Q: What chemical problem does this site pose?

A: The target, a DUF2267 domain-containing protein from Kitasatospora, offers helices that mix small nonpolar patches with acidic side chains, beside a glycine-containing loop. A binder has to cover the patches while giving nearby charges and backbone groups a partner or access to water. Every structure and binding effect described here is predicted by computation, not measured.

Q: The target sequence is: MGVNTVDYPAFLASVRTAGGYEDNQGADQAVRTVLGVLGERLGAGSAENLAAQLPEPAAEYAVPEDDQQAAGWGIEEFLTRLADLGDTTVDEAAIDASAVLGTVAESIDGGELNAVLSRLPTGYADYFGHPELA

The starting 86-residue minibinder is: LFEEIEEFLRRRMPSVSDEDFEEMIRALREEAEEGSGSMSAFVRIYQVFRAHARRIAAAGELGEEEVRRLAAEFASFLVERYRRLA

Modelled complex:
């Protein structure tokens, strides 16, 4: 069994602070929504690699349930899907994405972050807080 | 940017006490002056607003639905400005 490097309460506290959520339930809902859509965007294999470095339940949120769909969404379509699933506006979804993905980027090693970003088109890296550097 | 933030919020938060409004505005000014044009900089401004709005609502000066509506409007205000810089 792999060992998580960050426990979920610490992960969730970071997300709560980054996104200004009122309580842990709101922050947890944002994590579930953002990671769920990201997992569908990445597809099961890539999503499972990412999930291996996340604490439970975040790891479970990130793995697609029954549909393995490798999507080709750019950042705008990703945010629209977040807004629909989370019942928010697209602009609020952008805030949620930045809060959650920024925390993910801090929680996984640089090799896995690079692998994730390499599968994503232009526009996502800013939401992970890590525009690529030469 | 900060002057537009203050005007936006003052028009939408008339029920908030002067003390609480000024405290929020002072914190937002500081954050906006440090900001870059990045998405994370705009998220930090939004975070300051949400923290203060939560305290203001807990004090009974705003209802929960009012806070939700303001948060959505403020997020839109900030993200629209981010997109103009992109």

How do they meet?

A: On the binder's third helix, M39, V43 and Y46 cover the target's A94, I95, S98 and Y127, while Q47, R50 and R54 reach its stretch from T17 to Y21. On the fourth, S76, V79 and R83 gather around the target's D91, and Y82 hydrogen-bonds to its D126. This design is the first baseline. Swaps are always in the binder, and each variant is compared with the current baseline.

Q: What does M39L do?

A: It ranks about the same and is not kept. Leucine still touches the target's Y127 but trades A94 for S98, and binder R50 leaves the target's G20. Either nonpolar side chain seems to fit.

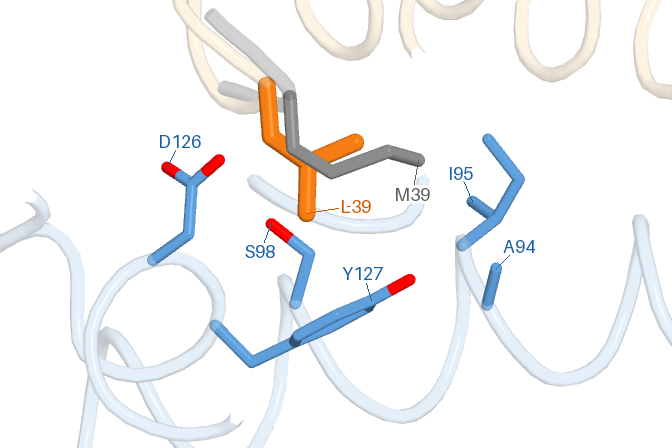
M39L near target A94, I95, S98, D126 and Y127, with the old side chain gray, the new one orange and target residues blue. In every panel, a dashed line is a polar contact in that particular model; some don't hold up in repeat predictions, and the text doesn't count them.

Q: And A72Y, on the fourth helix?

A: This variant is a far poorer predicted binder and is dropped. Alanine only grazes the target's E92, and with tyrosine the complex cannot be placed reliably. The ring may be too bulky, but no dependable contacts confirm that.

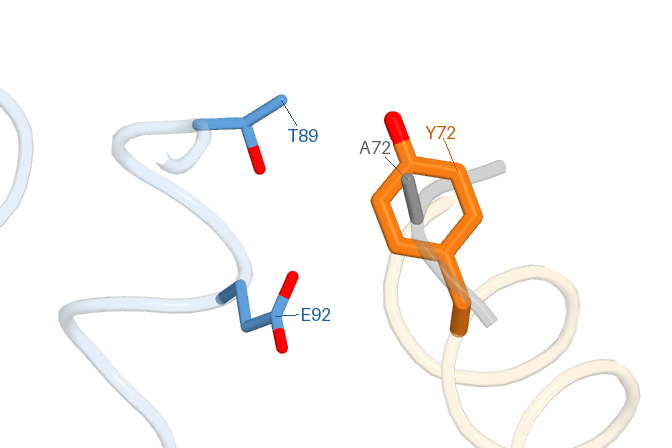
A72Y beside target T89 and E92.

Q: What about R54G?

A: The ranking is essentially level, so the baseline stays. Arginine's hydrogen bond to the backbone of target Y21 disappears, while binder M39 gains packing on target I95, and binder Y82 on target D126 and Y127. The bond may be dispensable, or those gains may offset it.

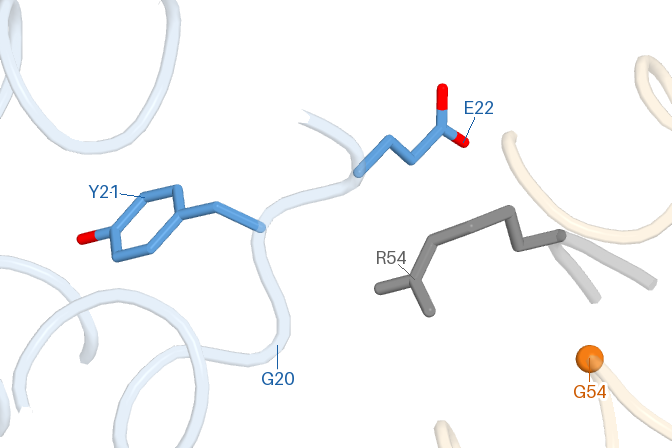
R54G by target G20, Y21 and E22.

Q: And R54H?

A: It is also computed to be neutral and is set aside. Histidine makes no lasting contact in place of the backbone bond. Binder Y82 settles against the target's D126, while R50 loses the target's G20.

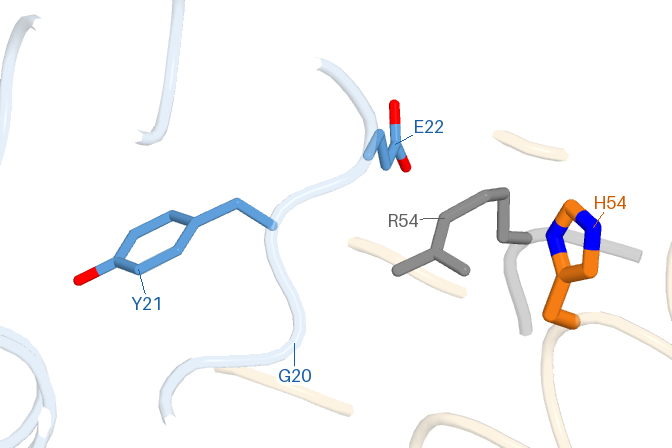
R54H by target G20, Y21 and E22.

Q: How does A51V fare?

A: It is expected to be a much stronger binder and becomes the baseline. Neither residue at this third-helix position steadily touches the target. Binder Y82 gains packing on target D126, but it did so in the neutral R54 variants too, so the contacts do not explain the result. Valine might improve the binder's internal packing.

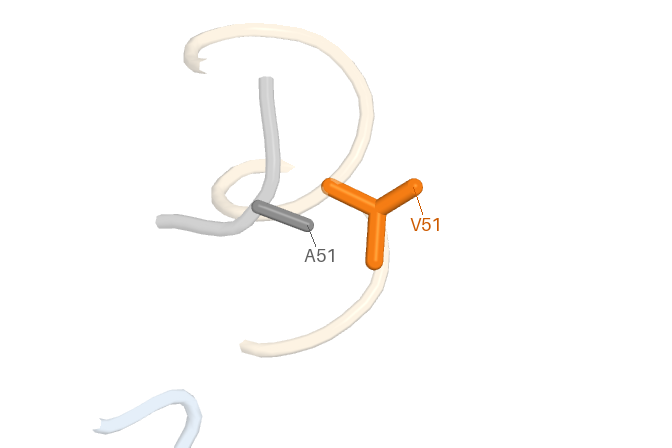
A51V, with no target residue close enough to draw.

Q: What happens with Y82R?

A: It is predicted to destabilize the complex greatly and is discarded. Tyrosine hydrogen-bonds to the target's D126 and lies against D126 and Y127, whereas arginine offers only a salt bridge to D126. Binder V79 also loses target A94, and binder R83 loses salt bridges to target E76 and D91. A charge pair apparently cannot replace the ring's broad contact.

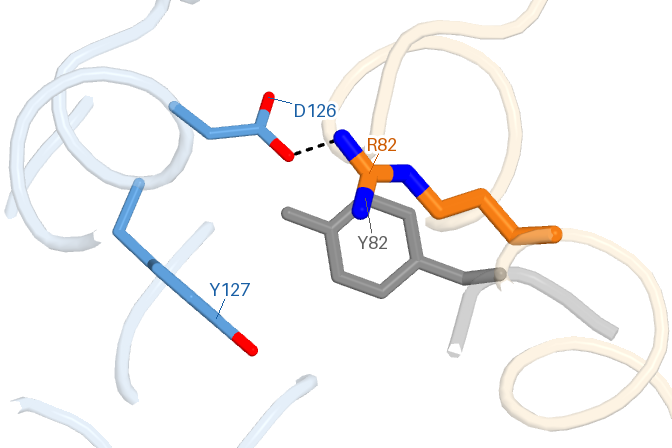
Y82R facing target D126 and Y127.

Q: What about M39L together with Y82W?

A: The pair ranks better, and both swaps join the baseline. Tryptophan keeps the packing on target D126 and Y127 without tyrosine's hydrogen bond. Leucine retains target S98 and Y127, giving up methionine's current contacts with A94, I95 and D126. Binder Q47 gains target G20, while R50 and R83 lose salt bridges to target E22 and E76, respectively. M39L was neutral earlier, which hints at the larger ring, but Y82W is never tried alone.

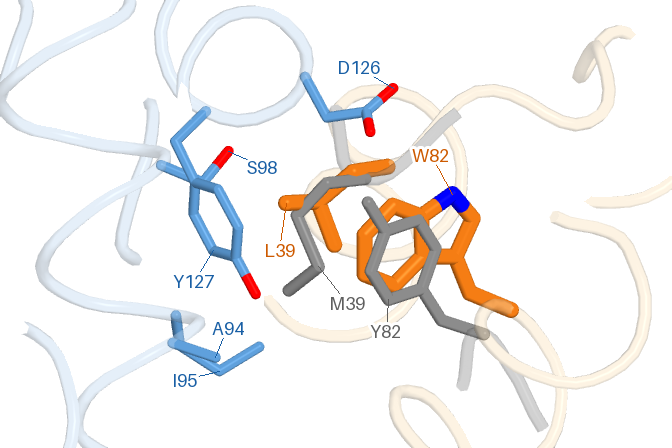
M39L and Y82W among target A94, I95, S98, D126 and Y127.

Q: What does A71R do?

A: Predicted binding is about unchanged, and the swap is not kept. Alanine has no steady contact from this fourth-helix position, and arginine merely brushes the target's E92, forming no salt bridge. Binder Q47 and R50 gain contacts around target G19, while binder A72 loses E92.

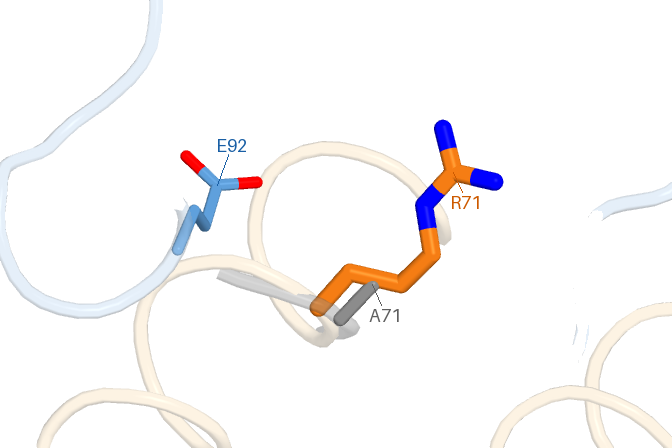
A71R near target E92.

Q: And R54M?

A: It is a poorer predicted binder, so arginine stays. Methionine keeps the packing on target E22 but cannot make the hydrogen bond that arginine now donates to the backbone of G20. Since glycine and histidine lost a backbone bond harmlessly earlier, the cost may depend on this baseline, or on placing a nonpolar chain beside an acid.

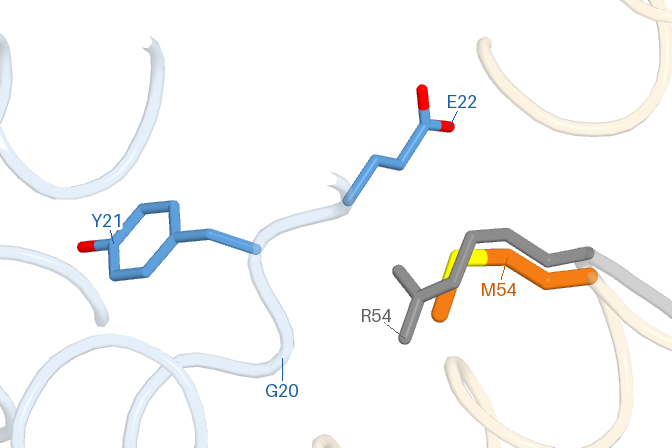
R54M by target G20, Y21 and E22.

Q: How does Q47A fare?

A: It is computed to be favorable and is carried forward. Glutamine rests on the target's G20, and alanine on G19. Binder R50 gains a hydrogen bond to the G19 backbone and packing on Y21. Binder A75 gains target D91, while A72 loses target E92. A small side chain may let the helix sit closer to the loop, although R50 made the same gains in the neutral A71R variant.

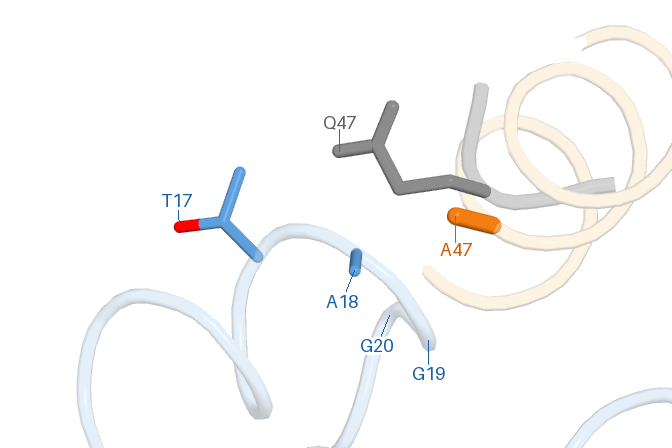
Q47A against target T17, A18, G19 and G20.

Q: What about A57K?

A: It ranks about level and is left out. Neither residue at this third-helix position holds a target contact. A salt bridge appears between binder R50 and target D96, without a net predicted benefit.

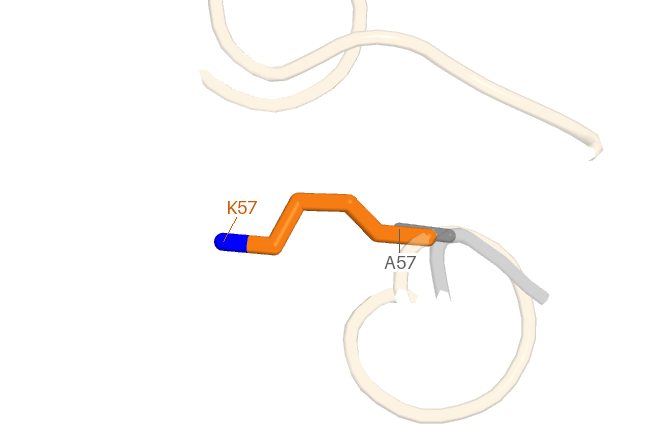
A57K, with no target residue close enough to draw.

Q: And V79Y?

A: The variant is expected to be a weaker binder and is dropped. Valine packs on the target's D91. Tyrosine does too, and adds packing on A94 and a hydrogen bond to Y127, but binder R83 loses its salt bridge to D91. The ring may disturb that pairing at a cost its new contacts do not repay.

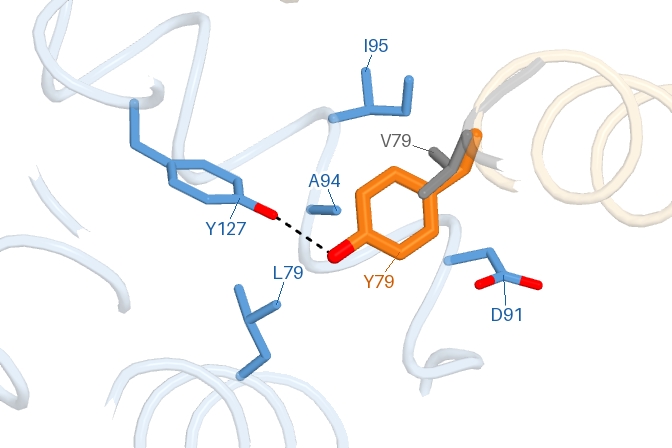
V79Y among target L79, D91, A94, I95 and Y127.

Q: What do L39V and A71G do together?

A: They are computed to be highly unfavorable, and neither is kept. Leucine covers the target's S98 and Y127, while valine scarcely reaches S98. Position 71 only skims target E92 either way. Binder W82 loses target D126, though R50 gains a salt bridge to target D96 and V79 gains target I95. Valine may be too short, and glycine may loosen the helix, but their effects cannot be separated.

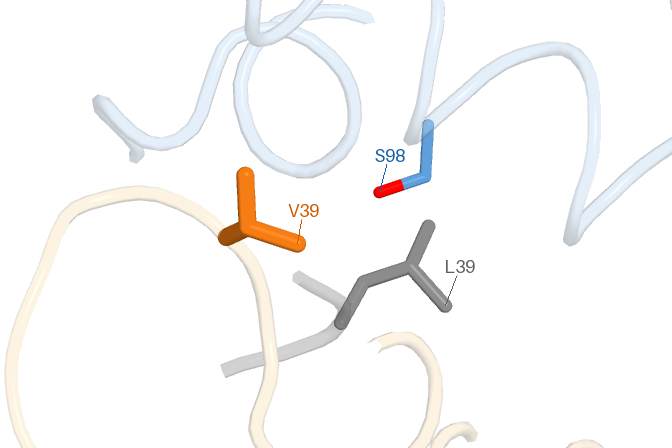
L39V near target S98, with the old binder laid onto the new pose.

Q: What about V43L?

A: It ranks worse, so valine remains. Valine sits on the target's I95, whereas leucine meets A18, S98 and A99 instead. The longer side chain seems to trade a snug hydrophobic fit for less useful contacts.

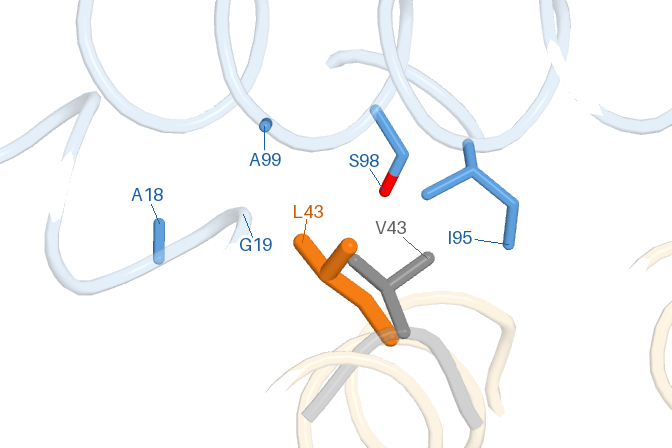
V43L among target A18, G19, I95, S98 and A99.

Q: And L1M?

A: It is a better predicted binder and becomes the baseline. Neither residue at this terminal loop position steadily contacts the target, so the interface offers no explanation.

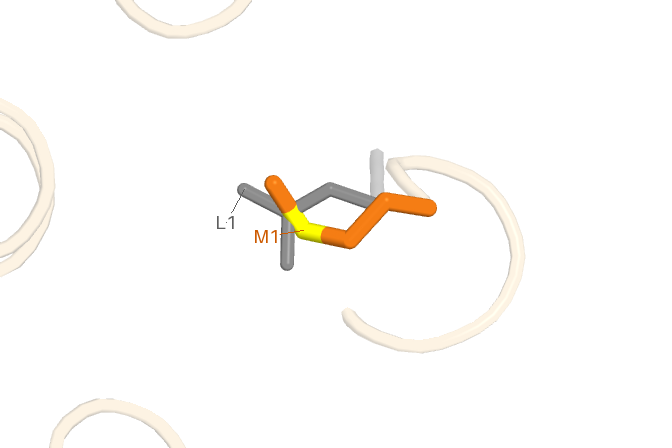
L1M, with no target residue close enough to draw.

Q: How does R55K with A71R fare?

A: The pair is computed to be neutral and is not adopted. Position 55, on the third helix, stays clear of the target, and arginine at 71 grazes the target's E92 as alanine does. Binder V43 adds a contact with target S98.

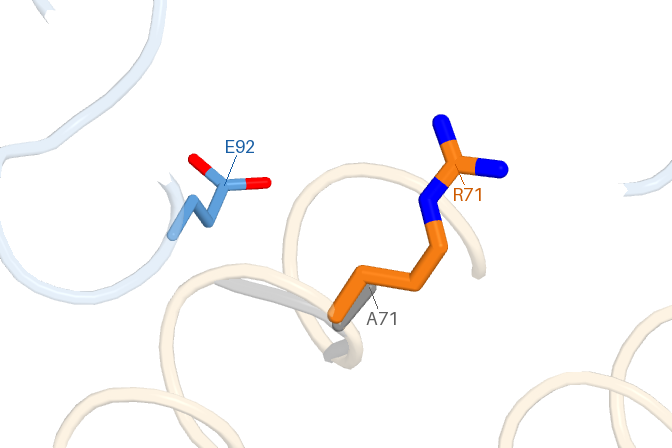
A71R near target E92.

Q: And A72Q with V79M?

A: The ranking hardly moves, and the baseline stands. Where alanine just skirts the target's T89 and E92, glutamine packs on both and hydrogen-bonds to E92. Methionine extends valine's contact with target D91 to A94 and I95. Binder L39 gains target D126, and A75 loses E92. Ordering flexible side chains may cost what their contacts earn, or the swaps may cancel.

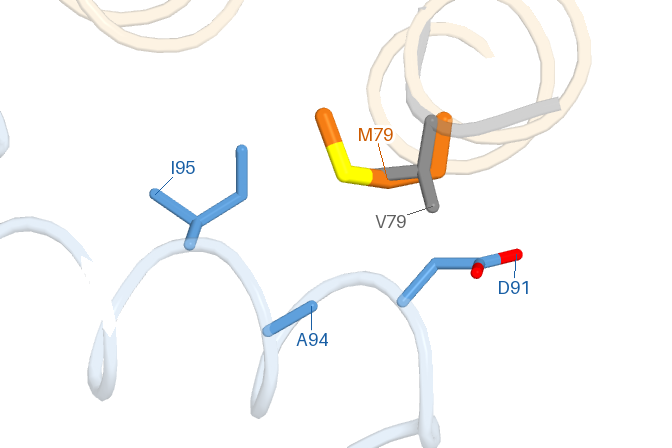
V79M against target D91, A94 and I95.

Q: Which design is best overall?

A: The one carrying L1M, M39L, Q47A, A51V and Y82W. It ranks far better than the start, and its interface is predicted with confidence.

Its sequence is: MFEEIEEFLRRRMPSVSDEDFEEMIRALREEAEEGSGSLSAFVRIYAVFRVHARRIAAAGELGEEEVRRLAAEFASFLVERWRRLA

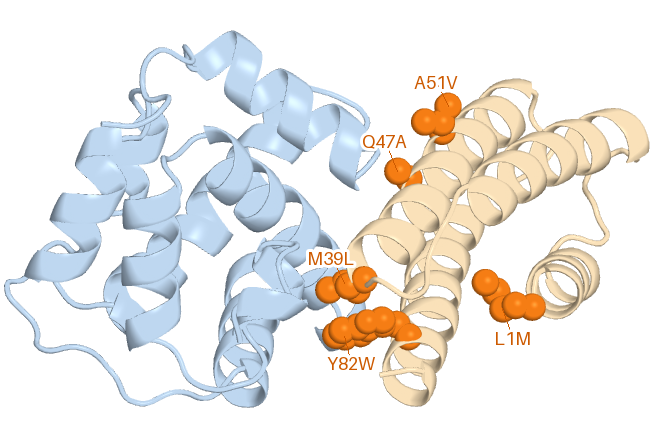
The final complex, with the target pale blue, the binder pale orange and side chains that differ from the start as orange spheres.

Q: What does this target want from a binder?

A: The predictions favor a fitted nonpolar core on the binder: leucine or methionine at 39 against the target's S98 and Y127, V43 and Y46 over its I95, and an aromatic ring at 82 on its D126 and Y127. Toward the target's loop they favor a small residue at 47, with R50 and R54 bonding to the backbone of G19 and G20, though R54 was replaceable early on. Around the target's D91, the best design packs A75 and V79, with a hydrogen bond from S76 and a salt bridge from R83. A75, S76, R83, Y46 and R50 are never swapped, so their roles rest on contacts alone. V51 and M1 are favored without steadily touching the target.

The predictions disfavor tyrosine at 72 or 79, leucine at 43, methionine at 54, arginine at 82, and valine at 39 combined with glycine at 71. Added positive charge at 57 or 71 brings no predicted gain despite the acidic surface, and extra contacts alone do not make a better predicted binder.